Remodelling a Helical Minibinder Against a Flavobacterium Sulfurtransferase

The surface covered by the binder lay on a sulfurtransferase from Flavobacterium branchiophilum and had two main parts. One was the largely hydrophobic face of a helix near the amino terminus. The other was a later helix that mixed aliphatic side chains with lysine and glutamine, flanked by loops. A 67-residue minibinder laid its two helices across both.

The target sequence, which may represent a single domain, was: MNLFIKISFWLLFLGCFQPANAQISKSNGSIKKAIQVQQTTFYVDVRSASEFAAGSVKGAVNIPLDQVASNINRFKNKKKIVVFCRSGNRSAKAIEILKQNGIQNATNGGSFQDVAASLGQ

The starting binder sequence was: SEGMRRFFRRLLERQRRRITRMQNFYIRVLNRLERRGASPEAIARVERILYQLLDQYQTVQSFLGEL

Predicted starting complex, target first:
């Protein structure tokens, strides 16, 4: 299983060299604000797993629409939830499912492109 | 296996909490440096650490999303 191996290697190198880079000054917003948004918001891509693997918002989790109801526990105890998909239609349906299951703090982020842009990606 | 997936999910969630604590710590360091008028170089070093922690957090979230 390639994923478990990737996670294991990443964890092994986390304290040594990592991750030397990447978004050192991608956005003009302050680093404190970027971290505040990250810590307070749970980003969920409700597209299919294959769509997610082809590209999504960095830092988002993938919970496909047809799996939202069976994964309600993953949405609990979050300060803010932003749900997104390709165009906003699946995310609107996901929000209805979440409301029916007691999750009231989810908002529709629209497309994954719109959410990525709002995060400076 | 399901057991292995659950194990890695728990481990990554622990790392996410650790990264969050480190983010909070270095934000406090940065705030102190700014209040005291520290050199731009000292501020940039702490900002670089915070950007690394932001990236680590995003990577943990990406792995959790694949599990």
């Amino acid at each position: 299983m390639n994923l478990f191996i990737k996670i294991s290697f990443w964890l092994l190198f986390l304290g040594c060299f990592q991750p030397a880079n990447a978004q050192i000054s991608k956005s003009n917003g302050s680093i404190k604000k970027a971290i505040q948004v990250q810590q307070t918001t749970f980003y969920v891509d409700v597209r299919s797993a294959s769509e997610f693997a082809a590209g999504s918002v960095k830092g988002a989790v993938n919970i496909p629409l047809d799996q939202v109801a069976s994964n309600i526990n993953r949405f609990k105890n979050k300060k803010k939830i932003v749900v997104f998909c390709r165009s906003g239609n699946r995310s609107a349906k996901a929000i209805e499912i979440l409301k029916q299951n007691g999750i009231q703090n989810a908002t529709n982020g629209g497309s994954f492109q719109d959410v990525a842009a709002s995060l400076g990606q | 296996s399901e057991g292995m997936r659950r194990f890695f999910r728990r481990l990554l969630e622990r790392q996410r909490r650790r990264i969050t604590r480190m983010q909070n710590f270095y934000i406090r360091v940065l705030n102190r440096l700014e209040r005291r008028g520290a050199s731009p170089e000292a501020i940039a070093r702490v900002e670089r650490i915070l950007y690394q922690l932001l990236d680590q957090y995003q990577t943990v979230q990406s792995f959790l999303g694949e599990l």

All structures and binding outcomes described here were computed, and none was measured. Each variant was made from the best design so far, called the running best, and compared with it.

The first variant carried Leu54Tyr, in the binder's second helix, and was predicted to perform better than the starting design. The leucine had packed against target Ile31, Ala34, Ile35 and Gln38, with a backbone hydrogen bond to Gln38. Tyrosine kept all of these and also reached target Ile24, while binder Gln58 gained hydrogen bonds to target Gln38 and the backbone of Lys58. The larger ring may have filled this site more fully, although the gain could also have come from adjustments around it. The variant became the running best.

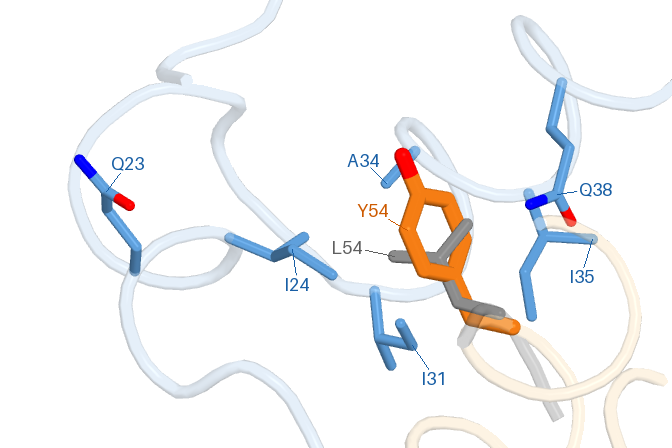
Leu54Tyr beside target Ile24, Ile31, Ala34, Ile35 and Gln38, with the old side chain in gray, the new one in orange and target residues in blue. Dashes in these pictures mark polar contacts in a single prediction; the text counts only contacts that most of the models share.

Gln56Leu, also in the second helix, gave parity in predicted affinity. The glutamine had rested on target Trp10, whereas leucine lay against Leu14. Binder Gln52 picked up target Pro19, but binder Gln15 left target Leu11, and the salt bridge from binder Asp55 to target Lys58 disappeared. One set of contacts had apparently been traded for another, and Gln56 was retained.

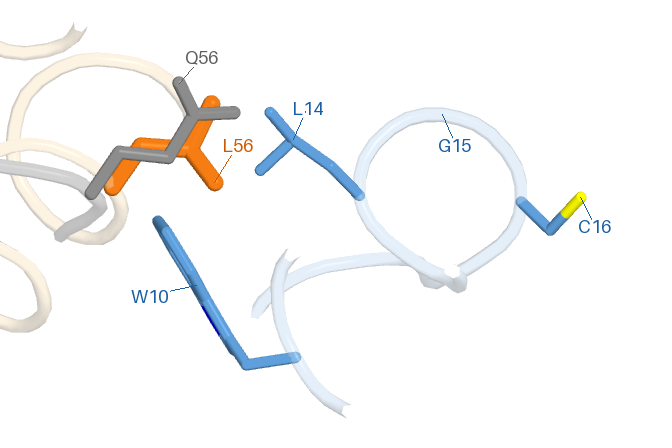
Gln56Leu near target Trp10 and Leu14.

With Leu12Lys in its first helix, the binder was predicted to hold the target more loosely. Leucine had packed against target Ile7, but lysine found no stable partner and the binder shifted. Binder Leu11 and Gln15 both lost target Leu11, and binder Gln56 lost Trp10, although binder Thr20 gained Gln39. A charged group is costly to bury against a hydrophobic helix, which probably explained the disturbance. The mutation was discarded.

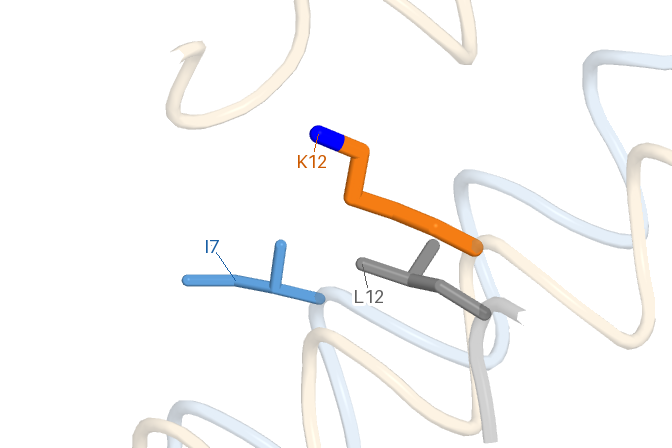
Leu12Lys next to target Ile7.

The computed outcome of combining Gln23Leu in the first helix with Tyr51Trp and Glu66Asp in the second was a loss. Binder Gln23 had hydrogen bonded to target Gln38 and Gln39, and leucine preserved only its packing on Ile35. Hydrogen bonds from binder Asn24, Tyr54 and Gln58 to those same glutamines also vanished. Tryptophan kept target Ile31 but gave up Ala20 and Ile24, while aspartate still touched Leu3. The broken polar network was a plausible cause, but the three mutations were not separated, and none was kept.

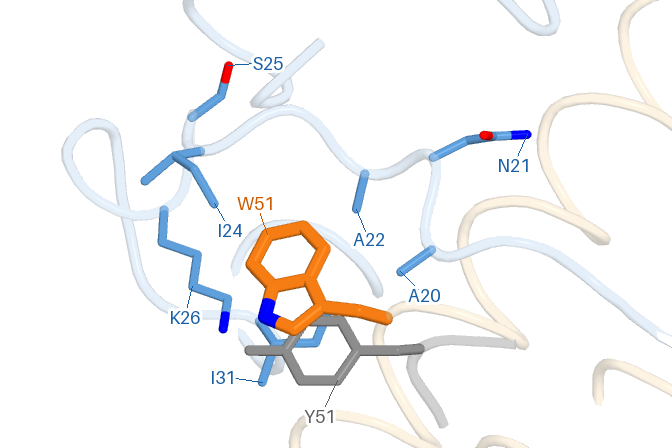
Tyr51Trp among target Ala20, Ile24, Lys26 and Ile31.

The Tyr57Ser variant, altered in the second helix, performed on par with the running best in the prediction. Tyrosine had packed against target Gln38, which the short serine only grazed. Removing the ring at no evident cost suggested that it contributed little. The running best was unchanged.

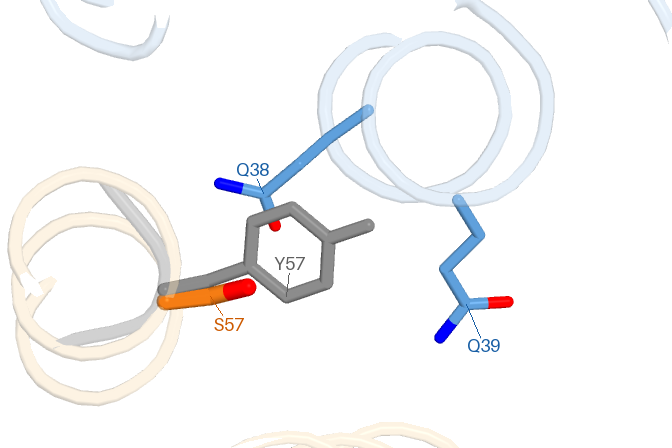
Tyr57Ser beside target Gln38 and Gln39.

Leu30Phe and Asn31Lys in the first helix, together with Asp55Glu in the second, brought a large loss of predicted affinity. Binder Leu30 had packed against target Lys32, Asn31 had hydrogen bonded to it, and Asp55 had formed a salt bridge with target Lys58. None of the replacements held a lasting contact. The binder moved, with its Ile27 leaving Lys32 and its Gln58 leaving Lys58. A new lysine beside target Lys32 may have been repelled, though no single mutation could be blamed. All three were dropped.

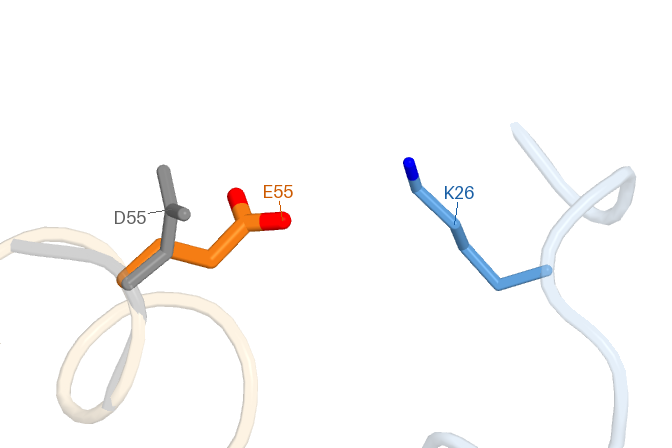
Asp55Glu near target Lys26, with the old binder laid onto the new pose.

With Gln52Met in the second helix, the binder was expected to bind as before. The glutamine had only brushed target Ala20, and methionine settled against Gln18 in the same stretch of the target. This peripheral contact seemed to add little, and the mutation was not adopted.

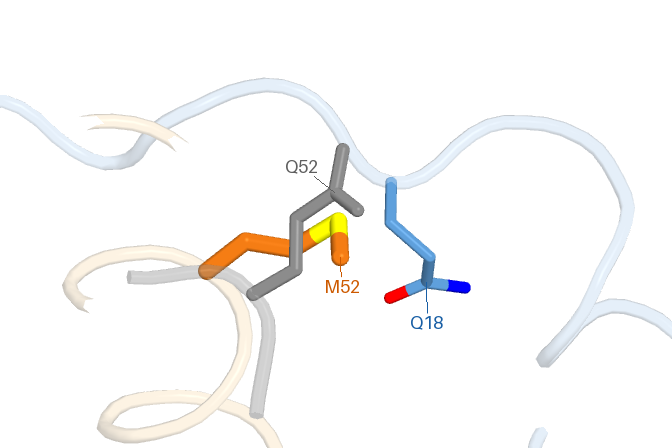
Gln52Met beside target Gln18.

The modelled outcome of Gln58Leu, further along the second helix, was an improvement. The binder's glutamine had hydrogen bonded to target Gln38 and to the backbone of target Lys58, while also packing against that lysine. Leucine kept only the packing, so the contacts alone did not explain the gain. A polar group must shed water to form an interface hydrogen bond, and a nonpolar side chain against the lysine's aliphatic stem may have been the better bargain. This variant, carrying Tyr54 and Leu58, became the running best.

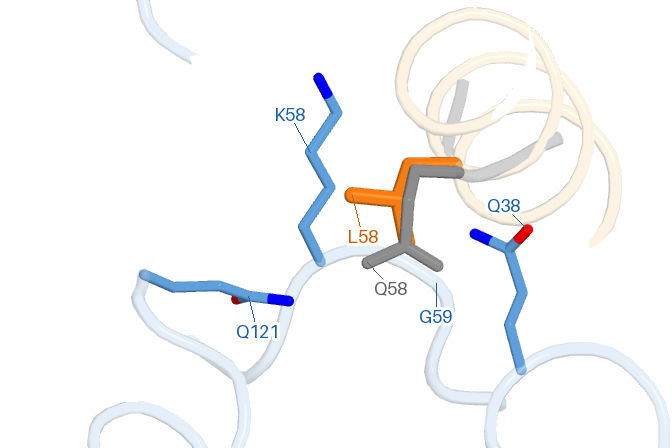
Gln58Leu among target Gln38, Lys58, Gly59 and Gln121.

Against the target, the Tyr57Phe variant was predicted to match the running best. Phenylalanine packed on target Gln38 just as tyrosine had. The hydroxyl thus appeared dispensable, in keeping with the earlier tolerance of serine, and Tyr57 stayed.

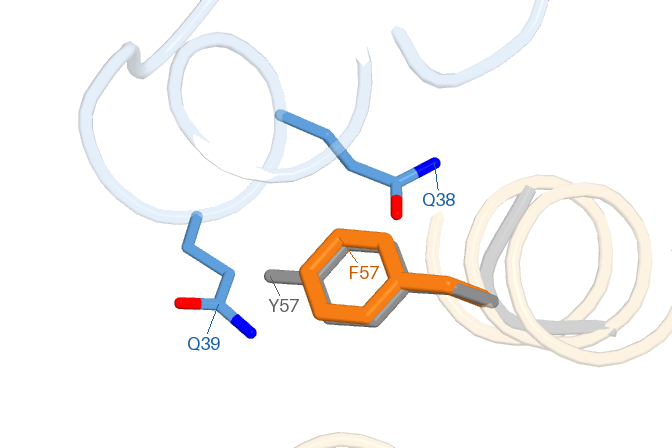
Tyr57Phe beside target Gln38 and Gln39.

Tyr51Phe left the predicted affinity about level. Tyrosine had lain against target Ile24 and Ile31. Phenylalanine kept Ile31 and exchanged Ile24 for Ser25 and Lys26. Either ring seemed able to occupy this space between the target's loop and helix, and the mutation was not carried forward.

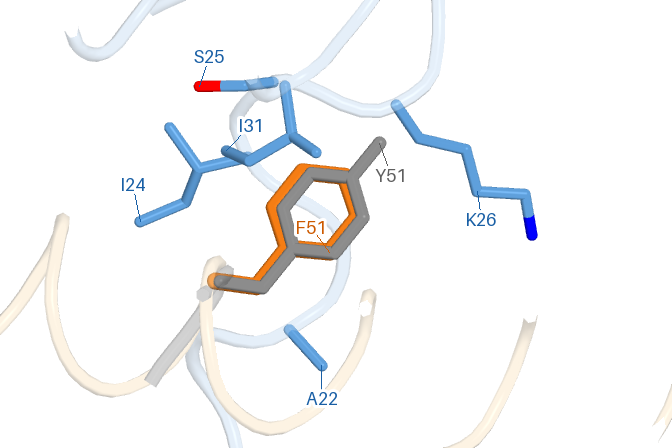
Tyr51Phe among target Ile24, Ser25, Lys26 and Ile31.

When Phe8Met was introduced into the first helix, the modelled binder held the target about as tightly as before. Methionine covered target Phe4 and Ile7, as phenylalanine had, and binder Arg5 gained a contact with Phe4. A flexible hydrophobic side chain could apparently stand in for the aromatic one. Phe8 remained in place.

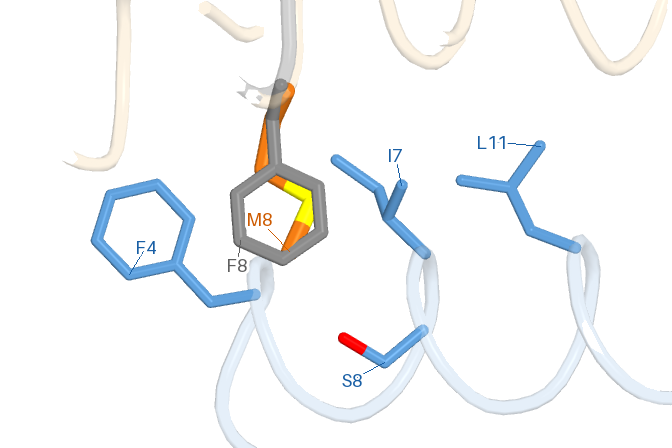
Phe8Met against target Phe4 and Ile7.

The computed outcome of Gln23Tyr, Gln52Leu and Tyr57His together was a severe loss. Previously, binder Gln23 had packed on target Ile35 and bonded to Gln38 and Gln39, Gln52 had grazed Gln18, and Tyr57 had rested on Gln38. No reliable arrangement of the complex emerged for the variant, so its contacts could not be read. Since positions 52 and 57 had accepted other substitutions, suspicion fell on the bulky ring at 23, without proof. The variant was set aside.

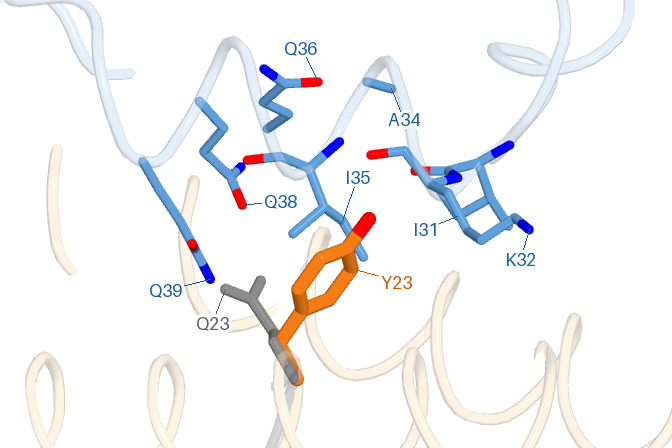
Gln23Tyr near target Ile35, Gln38 and Gln39, with the variant laid onto the earlier design's pose.

The Thr20Val variant, altered in the first helix, was predicted to perform much like the running best. Threonine had packed against target Gln39, whereas the similarly shaped valine made only glancing contact with Gln38 and Gln39. Hydrogen bonds from the backbone of binder Tyr54 to target Gln38, and from binder Ser62 to the backbone of target Gly59, were lost without evident penalty. Thr20 was retained.

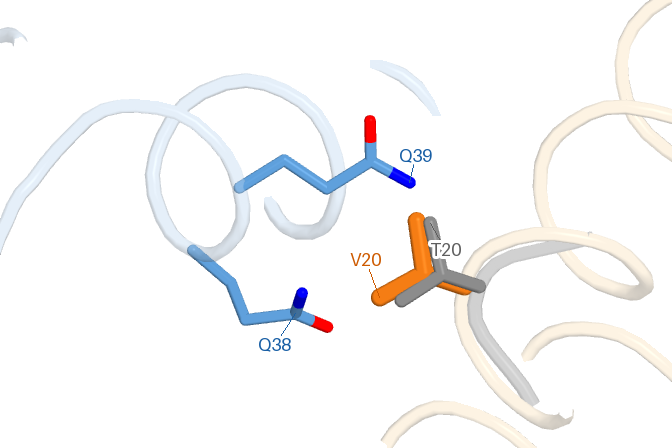
Thr20Val beside target Gln38 and Gln39.

Combining Gln23Leu, Tyr57Asn and Phe63Val produced a steep fall in predicted affinity. Leucine again kept target Ile35 but could not bond to Gln38 or Gln39, and asparagine scarcely reached Gln38. Binder Phe63, late in the second helix, had spanned target Leu3, Lys6, Ile7 and Trp10, of which valine touched only Ile7. Binder Leu12 and Gln15 also lost their hold on that target helix, and Tyr54 lost its backbone hydrogen bond, though Leu58 gained packing on Gln38. Both parts of the interface had probably been weakened, in unknown proportions, and the mutations were discarded.

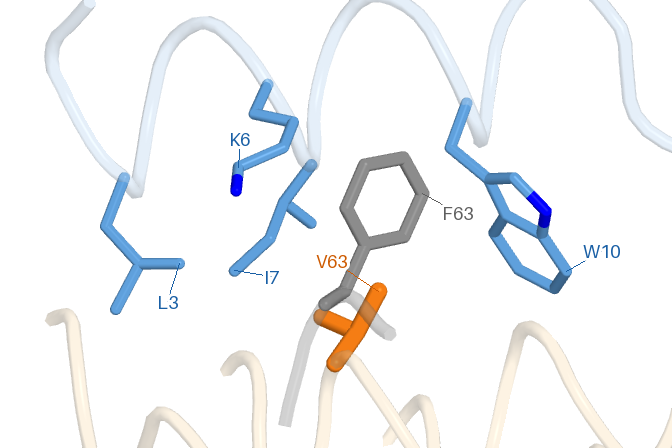
Phe63Val facing target Leu3, Lys6, Ile7 and Trp10.

With Glu66Gln near its carboxyl terminus, the binder was expected to engage the target as before. Both side chains packed against target Leu3, a contact that needs no charge, which probably accounted for the tolerance. The hydrogen bond from binder Ser62 to target Gly59 again disappeared. The running best stood.

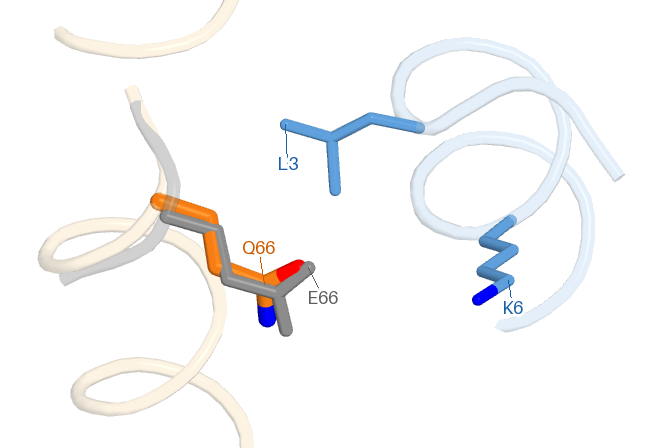
Glu66Gln near target Leu3 and Lys6.

The predicted outcome of Gln15Glu, in the first helix, was no appreciable change. Glutamate packed on target Leu11 as glutamine had, while binder Arg5 gained target Phe4 and binder Ser62 lost its bond to Gly59. In contrast to position 12, this site accepted a charge, perhaps because the tip of the side chain could remain in water. Gln15 was kept.

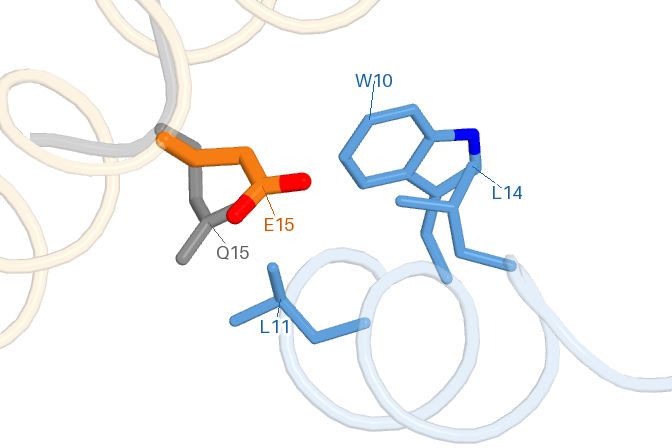
Gln15Glu near target Trp10, Leu11 and Leu14.

A variant bearing Phe8Met, Val46Ile and the reversion Tyr54Leu was computed to be on par with the running best. Methionine now touched target Phe4 but not Ile7, and position 46, in the second helix, made no stable contact with either side chain. Leu54 held target Ile24, Ile31 and Gln38 but lacked the tyrosine's contacts with Ala34 and Ile35 and its backbone hydrogen bond. Elsewhere, binder Leu58 gained target Gly59 and binder Phe63 lost Leu3. The earlier advantage of tyrosine may therefore have depended on its surroundings, or been offset here by the other mutations. The variant was not adopted.

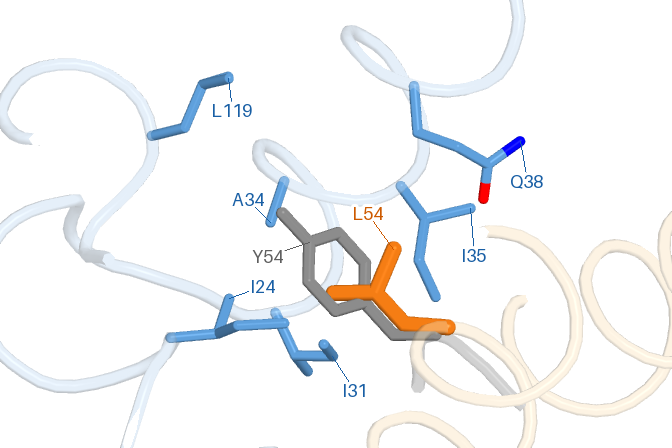
Tyr54Leu among target Ile24, Ile31, Ala34, Ile35 and Gln38.

Gln52Arg gave parity in predicted affinity. Arginine, like the glutamine it replaced, only skimmed target Gln18, so its charge apparently found nothing useful to pair with. The running best was again unchanged.

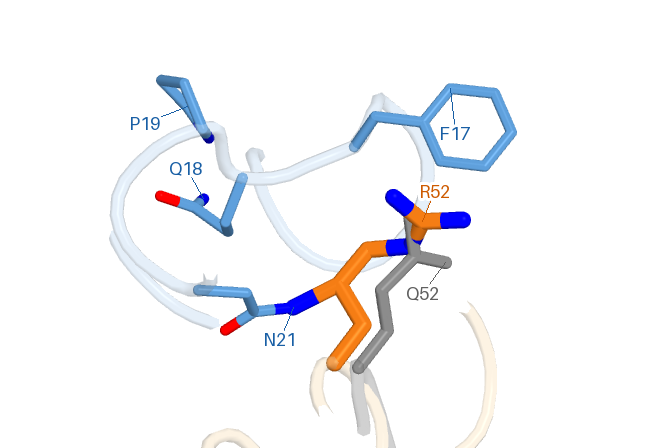
Gln52Arg near target Phe17, Gln18, Pro19 and Asn21.

When Gln52Arg was joined by Tyr57Leu and Val60Ala, all in the second helix, the binder was predicted to bind more tightly. Arg52 had no persistent contact, Leu57 took over the tyrosine's packing on target Gln38, and Ala60 lay against Trp10 as valine had. Target Trp10 also gained binder Leu12 as a partner while losing binder Gln56. The smaller alanine, which favors helices more than valine does, may have let the tryptophan settle differently. Arg52 had been neutral alone, but neither of the other mutations was tested singly, so the credit could not be assigned. All three were adopted.

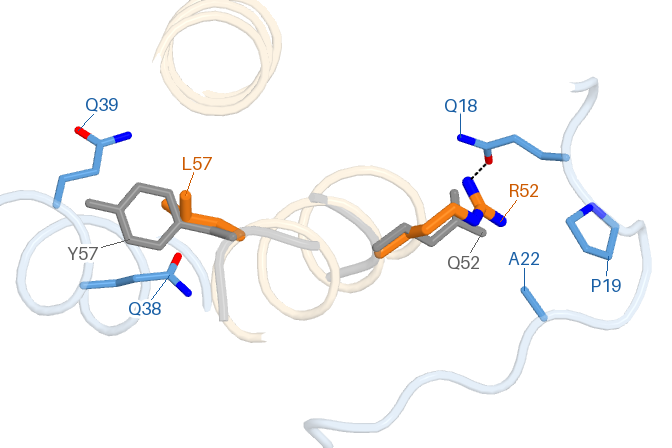
Gln52Arg and Tyr57Leu, with target Gln18, Pro19, Ala22, Gln38 and Gln39.

The best design overall thus carried Gln52Arg, Leu54Tyr, Tyr57Leu, Gln58Leu and Val60Ala. It was predicted to bind far better than the starting design, and its interface was modelled with confidence.

Its sequence was: SEGMRRFFRRLLERQRRRITRMQNFYIRVLNRLERRGASPEAIARVERILYRLYDQLLTAQSFLGEL

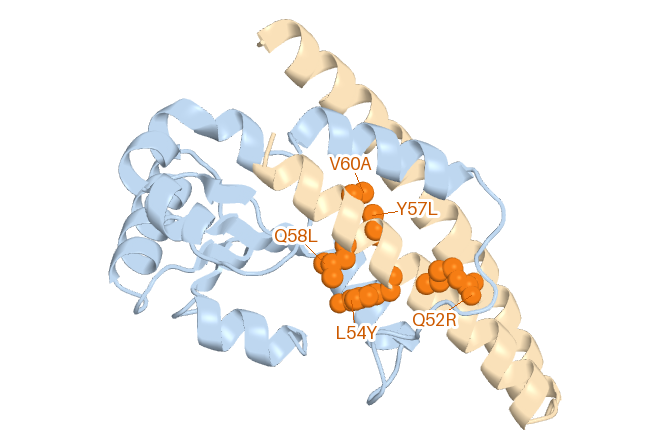
The whole final complex, with the target in pale blue, the binder in pale orange and the side chains that differ from the start as orange spheres.

Taken together, the predictions favored hydrophobic cover for the target's amino-terminal helix. Binder Leu12 lay against target Ile7 and Trp10, phenylalanine or methionine served at position 8, and the broad ring of Phe63 spanned Leu3 to Trp10, with a small alanine at 60 in the best design. Around target Ile31 and Ile35, they favored bulky, largely nonpolar residues: tyrosine or phenylalanine at binder position 51, and tyrosine at 54, although leucine there could suffice in another context. Against target Lys58, they preferred leucine to glutamine at binder position 58.

The predictions also favored keeping the first helix's polar partners: binder Gln23 and Asn24 for target Gln38 and Gln39, and binder Asn31 and Glu34, alongside Leu30, for target Lys32. That evidence was less direct, because these residues were changed only in combinations or not at all. Binder positions 15, 20, 52, 56, 57 and 66 each tolerated substitution. The clearest thing to avoid was lysine at position 12, followed by the changes seen only in combinations predicted to bind worse, notably replacing Gln23, shrinking Phe63 and placing a positive charge beside target Lys32.